# Side-chain swaps in a nanobody against a WapI family immunity protein

The target is a WapI family immunity protein from Imperialibacter sp., or possibly one domain of it: MEAELHKTPILILPRRCVALTALTEMTIQGIKNQSVELRIASYQYPYTLDRDYDGNWLNIYLSVNSQQGNWQTIDPSLLTWEVEELAGWLLDLSDNREPKYRHLEFIEPNISFKLLNDFCDNLKQLRIHFKLESRPRSAAPDEEFFVDFEADGPAFLRMASELSEQLRRYTVRK

The starting binder is a 114-residue nanobody: QVQLVESGGGLVQAEGSLRLSCLVSGDTSRIRSMGWYRQAPGKQREFVARIFRWDIISYADSVRGRFTISKDNSKKTLYLQMGSLQPEDTAVYYCRLRSRSEYWGQGTQVTVSS

Folding the sequences together gives this model.
């Protein structure tokens, strides 16, 4: 029986504790078997001397499985402090606090998060929109893409933690 | 390939105004933002102003309220209107463009006399 633990060495131990050590992306489970993975791949300009915006653009990998199709993109669509803002926004939702904005948007409009509905017991409905380069390459010019998901406090906390763990490698550069 | 050419620099008295232009040539289809930086003698290059492709604008604190960035897409030109100029604004001003890569112009000298 000891061999089973050694053959799956990482993720059988307390799933919450071990999951933190394995976090390389934020994963969102949508309604109707949809899913979104969001991963910080790199700084866009790892060697730039500019420490305001251009030193902080992040190449964002997305993998989307949706009712509208399945696609992957990588695009420099979020800043380090915008990923921090998203993590804080999710953390507020995890504690059933009203977020500063119900529609969280960023300087590049590629990805946005919208709180659609509040239900009992801290269950919420959200929408992730994908625009511009974060859509499928086959998308028509006016075609909208989004994934809806429902999450509760523990799910929002997990998502916030997944982003925060990624940010340990991609801190704000000054 | 993209090329940037600045113009409009020169000598101006304190409290004066100057307008810089940056002509963009080449493939402009993937521009994410355009901006101005400056470098005074013996100092590091510093950010001045930036306009994103959706017309969100950001300024350095030292120029906010005095400088205005704008663009004319039909002329493929970025502008920096500089007002209330002071001697500390003396620098070489560089046009910059963010796309897949970053591009820089050659710079134009601005000198503000007291």
């Amino acid at each position: 029986m000891e061999a089973e633990l050694h053959k799956t060495p990482i993720l059988i131990l307390p799933r919450r504790c071990v999951a933190l050590t394995a976090l390389t992306e934020m994963t969102i489970q949508g309604i109707k078997n949809q899913s979104v993975e969001l991963r910080i791949a790199s700084y866009q300009y790892p060697y730039t001397l500019d420490r305001d915006y251009d030193g902080n653009w992040l190449n964002i990998y997305l993998s989307v499985n949706s009712q509208q199709g399945n696609w992957q993109t990588i695009d420099p669509s979020l800043l380090t402090w915008e990923v921090e803002e998203l993590a804080g926004w999710l953390l507020d939702l995890s504690d059933n606090r009203e977020p500063k904005y119900r529609h969280l948007e960023f300087i590049e409009p590629n990805i946005s998060f919208k709180l659609l509905n509040d239900f009992c017991d801290n269950l919420k409905q959200l929408r992730i929109h994908f625009k511009l380069e974060s859509r499928p390459r086959s998308a028509a010019p006016d075609e909208e893409f989004f994934v809806d998901f429902e999450a509760d406090g523990p799910a929002f906390l997990r998502m916030a933690s997944e982003l925060s763990e990624q940010l340990r490698r991609y801190t704000v550069r000054k | 390939q993209v090329q940037l050419v600045e113009s409009g620099g020169g000598l101006v008295q304190a409290e004066g105004s100057l307008r810089l232009s940056c002509l963009v040539s080449g493939d402009t289809s993937r521009i994410r933002s355009m901006g101005w930086y400056r470098q005074a003698p013996g100092k590091q290059r510093e950010f001045v102003a930036r306009i994103f492709r959706w017309d969100i604008i950001s300024y350095a604190d030292s120029v906010r309220g005095r400088f205005t960035i704008s663009k004319d897409n039909s002329k493929k030109t970025l502008y920096l209107q500089m007002g209330s100029l002071q001697p500390e604004d003396t620098a070489v001003y560089y046009c910059r463009l963010r796309s897949r890569s970053e591009y820089w112009g050659q710079g134009t000298q601005v000198t503000v006399s007291s």

The site is acidic and made mostly of loops. The target presents carboxylates at Asp50, Asp52, Asp54, Asp75, Glu108 and Glu133, along with aromatic and nonpolar surface at Tyr45, Tyr53, Trp57, Ile107, Pro109 and Leu132.

Numbering runs sequentially along each chain, with no antibody scheme. Every swap is made in the binder, on the best design so far, which I call the incumbent. All structures and binding outcomes here are computed predictions, not measurements.

## Asparagine in place of Phe52

The Asn52 variant is predicted to be a far worse binder than the incumbent. Phe52, in CDR2, packs against the target's Tyr53, Trp57 and Ile107, whereas the variant cannot be placed reliably. A small polar amide is probably a poor substitute for a ring on this hydrophobic patch.

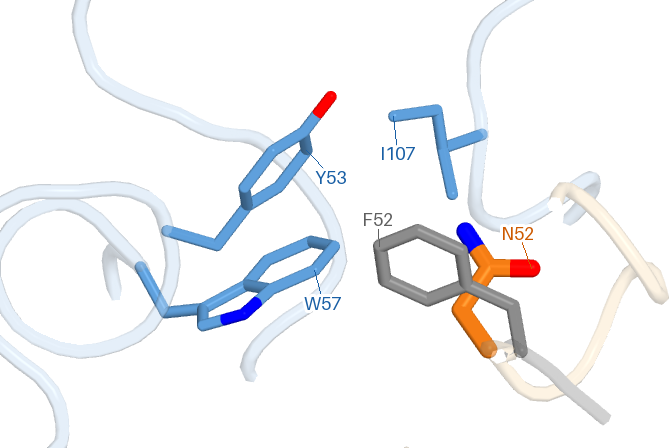
Asparagine (orange) in place of Phe52 (gray), overlaid on the earlier pose, with target Tyr53, Trp57 and Ile107 in blue. These views use one predicted model apiece and draw its polar contacts as dashes; the discussion ignores those that don't recur across predictions.

## Asparagine in place of Arg98

If the binder takes on asparagine at 98, its engagement is expected to be severely impaired. From CDR3, Arg98 hydrogen-bonds to the target's Gln44, lies against Tyr45 and Trp57, and forms a salt bridge with Glu108. No trustworthy pose emerges with asparagine, which presumably lacks the reach and charge for that job.

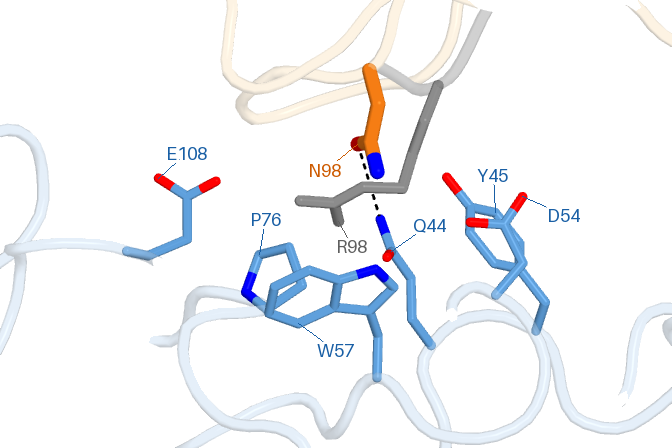
Asparagine in place of Arg98, with target Gln44, Tyr45, Trp57 and Glu108.

## Leucine in place of Trp54

According to the prediction, the Leu54 variant binds better, so it becomes the incumbent. In CDR2, tryptophan rests on the target's Pro109 and Leu132. Leucine keeps only Pro109, while the binder's neighbouring Arg53 gains a hydrogen bond to target Asn110. Shedding the bulky ring may let the loop settle more comfortably, even with less packing.

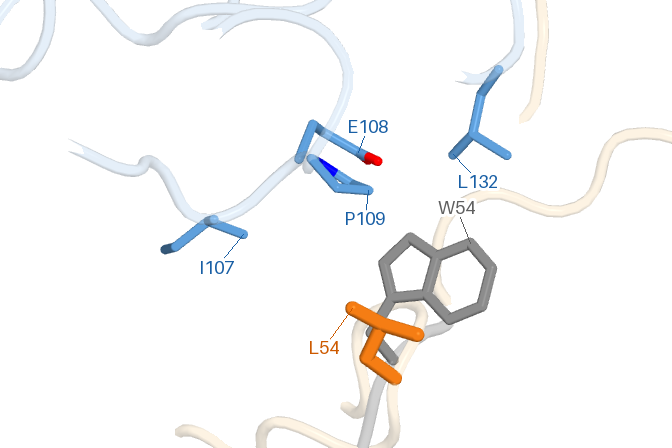
Leucine in place of Trp54, with target Ile107, Glu108, Pro109 and Leu132.

## Serine in place of Phe52

As modelled, the Ser52 variant looks like a much worse binder than the incumbent. Its position on the target is uncertain. My reading is that serine's short, polar side chain cannot cover the surface that phenylalanine buries on target Tyr53, Trp57 and Ile107.

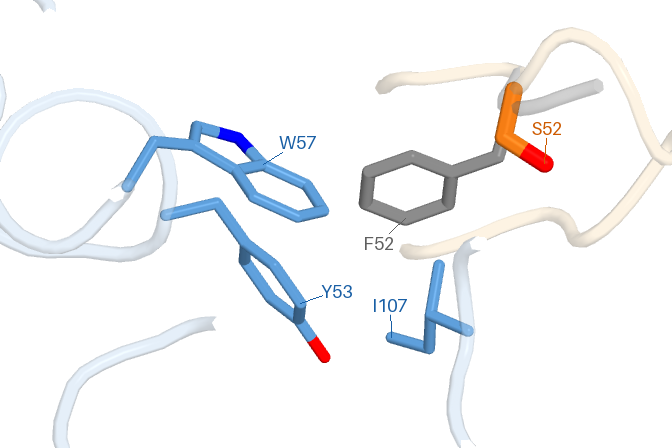
Serine in place of Phe52, overlaid on the earlier pose, with target Tyr53, Trp57 and Ile107.

## Glycine in place of Arg32

With glycine at 32, engagement is predicted to suffer badly. Arg32, in CDR1, forms salt bridges with the target's Asp75 and Glu133, and the variant yields no convincing complex. Losing that positive charge is the likely cause, though glycine may also loosen the backbone.

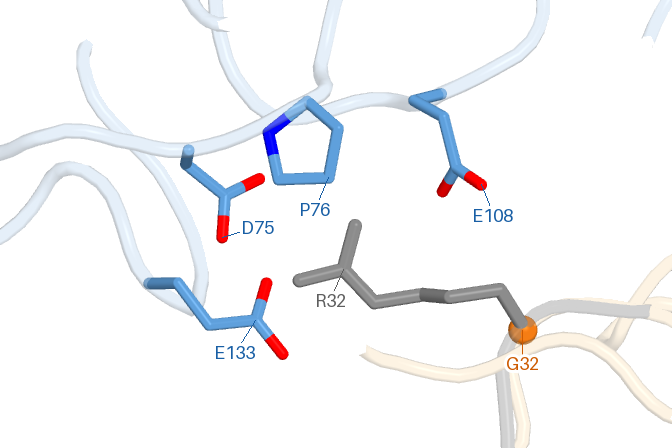
Glycine in place of Arg32, overlaid on the earlier pose, with target Asp75 and Glu133.

## Histidine in place of Arg98

The prediction has the His98 variant binding far worse than the incumbent. Histidine packs and hydrogen-bonds with target Tyr45, but gives up arginine's contacts with Gln44, Trp57, Glu108 and the Pro76 backbone. The binder's Ser99 also loses its backbone hydrogen bonds to target Gln44 and Tyr45. A shorter, mostly neutral ring apparently cannot span this region.

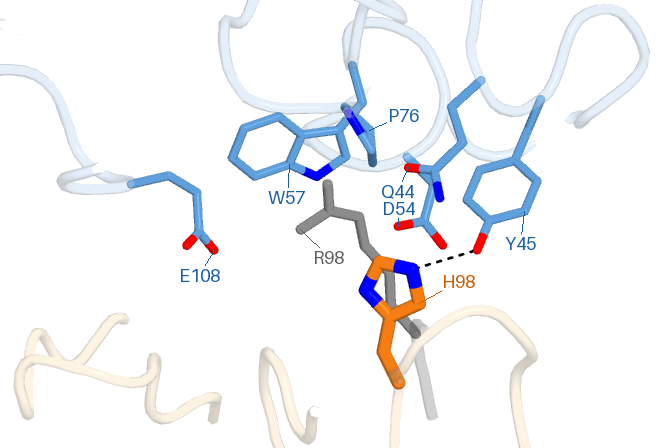
Histidine in place of Arg98, with target Gln44, Tyr45, Trp57, Pro76 and Glu108.

## Isoleucine in place of Leu54

The Ile54 variant looks neither better nor worse than the incumbent in predicted binding, so leucine stays. Isoleucine retains target Pro109 and adds packing on Ile107, while the binder's Ser99 loses its backbone hydrogen bond to target Tyr45. The extra nonpolar contact brings no net benefit.

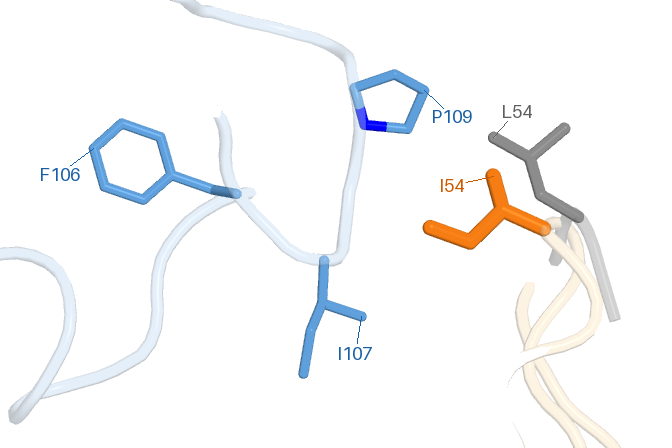
Isoleucine in place of Leu54, with target Phe106, Ile107 and Pro109.

## Serine in place of Leu54

If the binder takes on serine at 54, its engagement is expected to be preserved, and the incumbent stands. Serine leaves target Pro109 and only grazes Ile107, and the backbone bond from binder Ser99 to target Tyr45 again disappears. This suggests that leucine's packing contributes little.

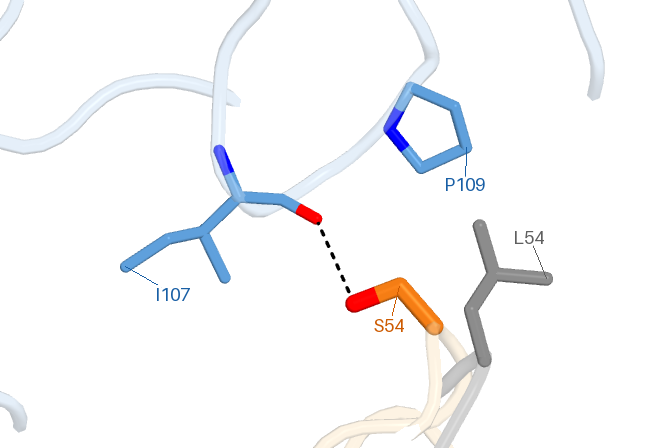
Serine in place of Leu54, with target Ile107 and Pro109.

## Alanine in place of Leu54

By the prediction, the Ala54 variant binds about as well as the incumbent, which is kept. Alanine gives up target Pro109 and just brushes Ile107. Since a methyl group suffices, the earlier gain probably owes more to removing tryptophan than to adding leucine.

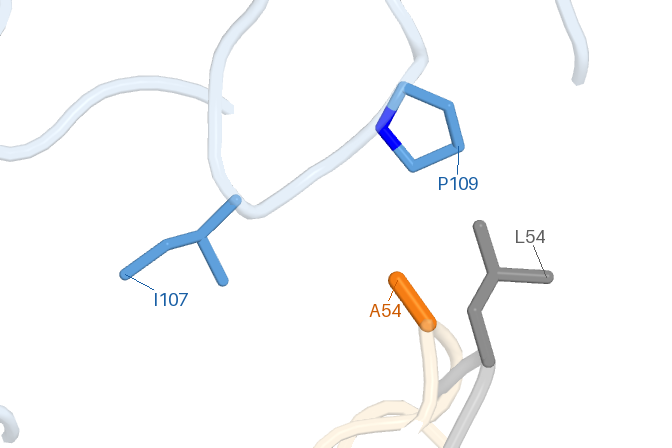
Alanine in place of Leu54, with target Ile107 and Pro109.

## Leucine in place of Phe52

The Leu52 variant is modelled as a worse binder than the incumbent. Leucine still meets target Tyr53 but misses Trp57 and Ile107. Contacts shift elsewhere, including a new salt bridge from binder Arg100 to target Asp75, without making up the loss. Hydrophobicity seems to do only part of the job, with the ring's breadth supplying the rest.

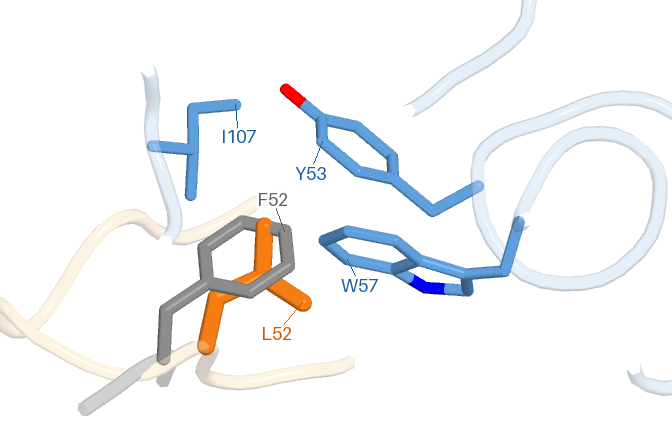
Leucine in place of Phe52, with target Tyr53, Trp57 and Ile107.

## Aspartate in place of Arg98

Aspartate at 98 is expected to impair engagement. Arginine's network gives way to a hydrogen bond with target Tyr45, and the new carboxylate sits near target Asp54, where repulsion is likely. The binder's Arg32 picks up the vacated target Gln44, Trp57 and Pro76, but abandons Asp75 and Glu133. That rearrangement may cushion the loss.

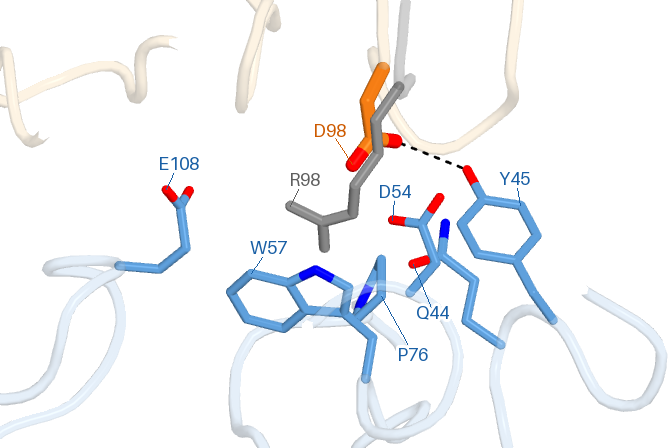
Aspartate in place of Arg98, with target Tyr45, Asp54, Trp57 and Glu108.

## Lysine in place of Arg32

According to the prediction, the Lys32 variant binds better, and it takes over as incumbent. Lysine keeps the salt bridges to target Asp75 and Glu133 and adds packing against Pro76 and Glu108. Among other shifts, binder Arg30 meets target Glu133, binder Arg96 bonds to target Tyr45, and binder Arg53 trades target Asn110 for Leu132. The slimmer cation may simply fit better between these acids.

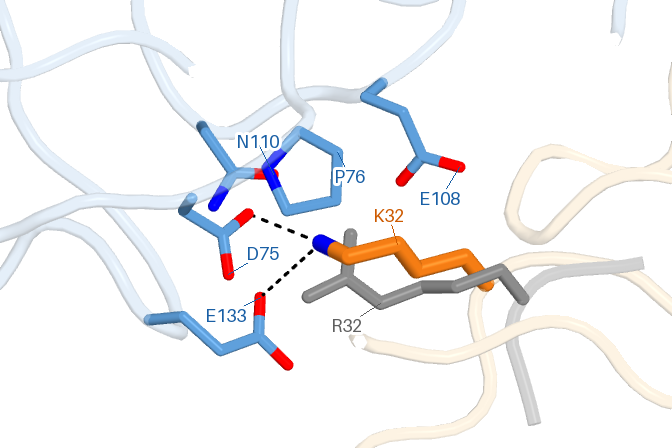
Lysine in place of Arg32, with target Asp75, Pro76, Glu108 and Glu133.

## Tryptophan in place of Arg53

The Trp53 variant is predicted to be a far poorer binder than the incumbent. Arg53, in CDR2, pairs with the target's Glu108 and Glu133 and leans on Leu132. With tryptophan there is no dependable pose, plausibly because a bulky neutral ring leaves those carboxylates short of a partner.

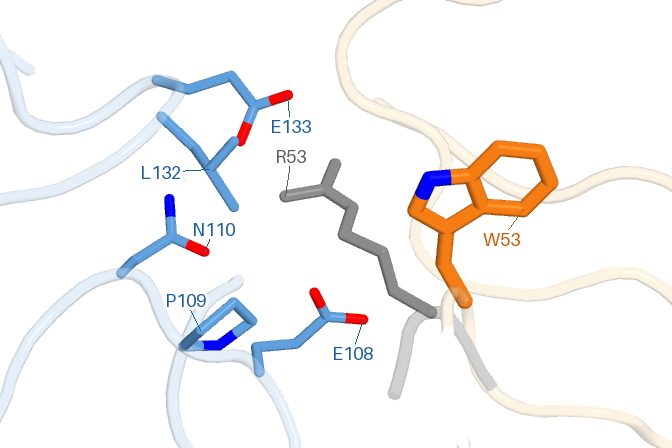
Tryptophan in place of Arg53, overlaid on the earlier pose, with target Glu108, Leu132 and Glu133.

## Asparagine in place of Lys32

If the binder takes on asparagine at 32, its predicted engagement weakens. Asparagine packs and hydrogen-bonds with target Glu108 but forfeits the salt bridges to Asp75 and Glu133. Binder Arg30 picks up target Asp75, while binder Ile56 slips off target Ile107. Together with the glycine result, this points to a need for positive charge here.

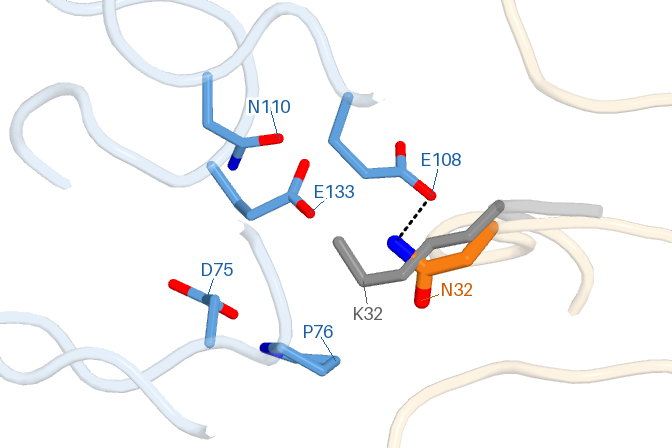
Asparagine in place of Lys32, with target Asp75, Glu108 and Glu133.

## Phenylalanine in place of Leu54

The Phe54 variant is computed to bind worse than the incumbent. Like leucine, phenylalanine rests on target Pro109, and the only contact lost is between binder Arg30 and target Glu133. The contacts explain little, but the result echoes tryptophan and suggests that aromatic bulk is unwelcome here.

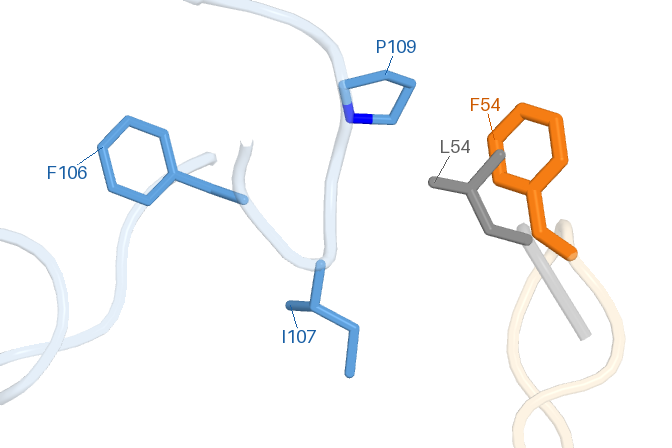
Phenylalanine in place of Leu54, with target Phe106, Ile107 and Pro109.

## Aspartate in place of Ser58

As modelled, the Asp58 variant looks like a better binder, and it becomes the incumbent. Serine at this CDR2 position only skims the target's Asp52 and Tyr53, whereas aspartate packs against Tyr53. The fuller contact may account for the gain, which charge alone would not suggest on such an acidic surface.

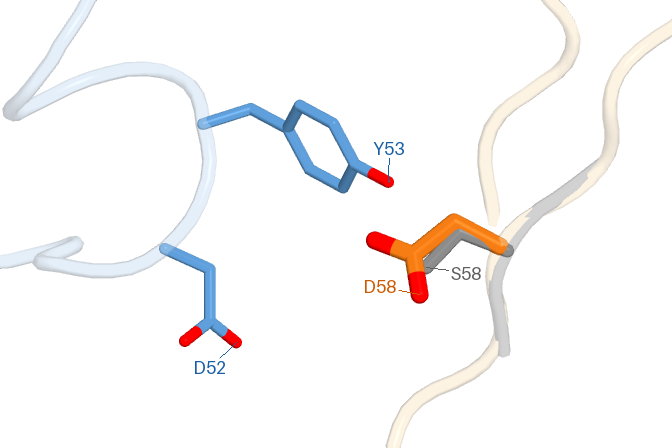
Aspartate in place of Ser58, with target Asp52 and Tyr53.

## Arginine in place of Glu102

With arginine at 102, engagement is expected to be impaired. Glu102, in CDR3, hardly reaches target Tyr45, while arginine packs against it and forms a salt bridge with Asp54. However, the binder's Tyr37, Arg50 and Phe52 lose contacts with target Asp54, Asp50 and Trp57, respectively. The new pairing seems to cost more elsewhere than it earns locally.

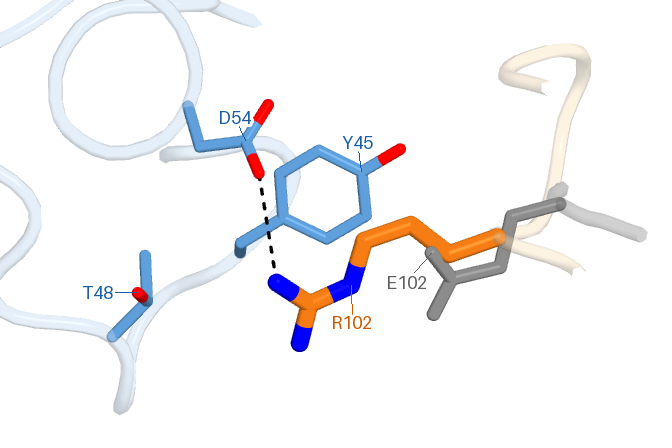
Arginine in place of Glu102, with target Tyr45, Thr48 and Asp54.

## Tyrosine in place of Arg98

The prediction has the Tyr98 variant binding far worse than the incumbent. No reliable pose is found. A phenol ring could in principle lie against target Tyr45 and Trp57, but it cannot replace the salt bridge to Glu108 and is probably the wrong shape for arginine's hydrogen bonds.

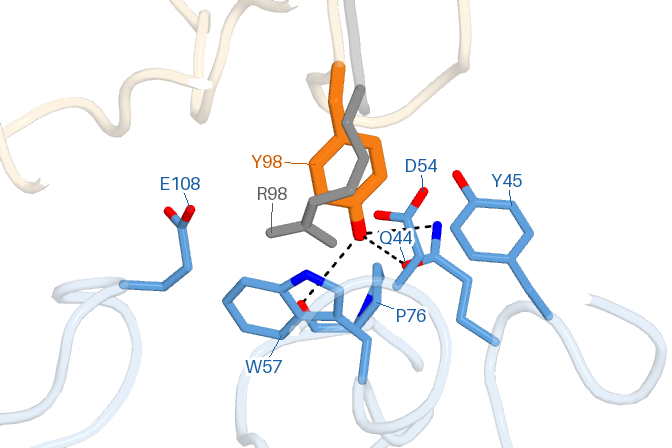
Tyrosine in place of Arg98, with target Gln44, Tyr45, Trp57, Pro76 and Glu108.

## What this target wants from a binder

The best design carries lysine in place of Arg32, leucine in place of Trp54 and aspartate in place of Ser58. It is predicted to bind far better than the starting nanobody, with a confidently modelled interface.

Its sequence is: QVQLVESGGGLVQAEGSLRLSCLVSGDTSRIKSMGWYRQAPGKQREFVARIFRLDIIDYADSVRGRFTISKDNSKKTLYLQMGSLQPEDTAVYYCRLRSRSEYWGQGTQVTVSS

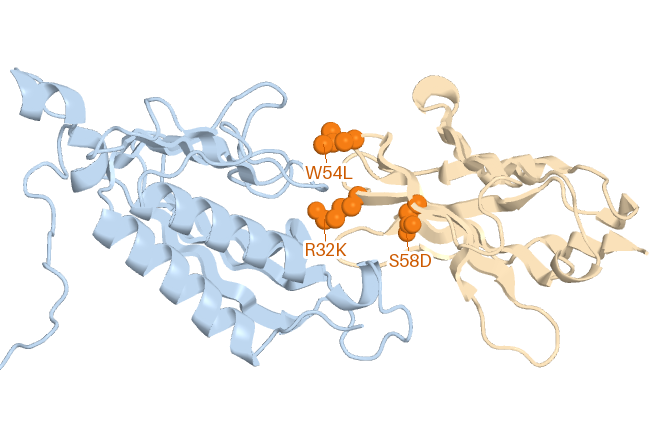
The whole final complex, with the target pale blue, the binder pale orange, and binder Lys32, Leu54 and Asp58 as orange spheres.

The predictions favor an aromatic anchor flanked by well-placed cations. On the binder, that means phenylalanine at 52 to cover target Tyr53, Trp57 and Ile107, and arginine at 98 to reach across target Tyr45 and Trp57 to Glu108. They also favor arginine at 53 for target Glu108 and Glu133, and a cation at 32, preferably lysine, for target Asp75 and Glu133.

Around that core, binder position 54 does best with a small or aliphatic side chain, and 58 prefers aspartate to serine. The binder's Tyr37, Arg50, Ile56, Arg96 and Arg100 also make contacts, though no swap tests them.

The changes to avoid, by these predictions, are shrinking the binder's Phe52, removing the positive charge at 32, 53 or 98, and putting an aromatic ring at 54. Adding positive charge just because the target is acidic is also unreliable: arginine at 102 gains a salt bridge yet lowers predicted binding, so judge each charge by its effect on the whole interface.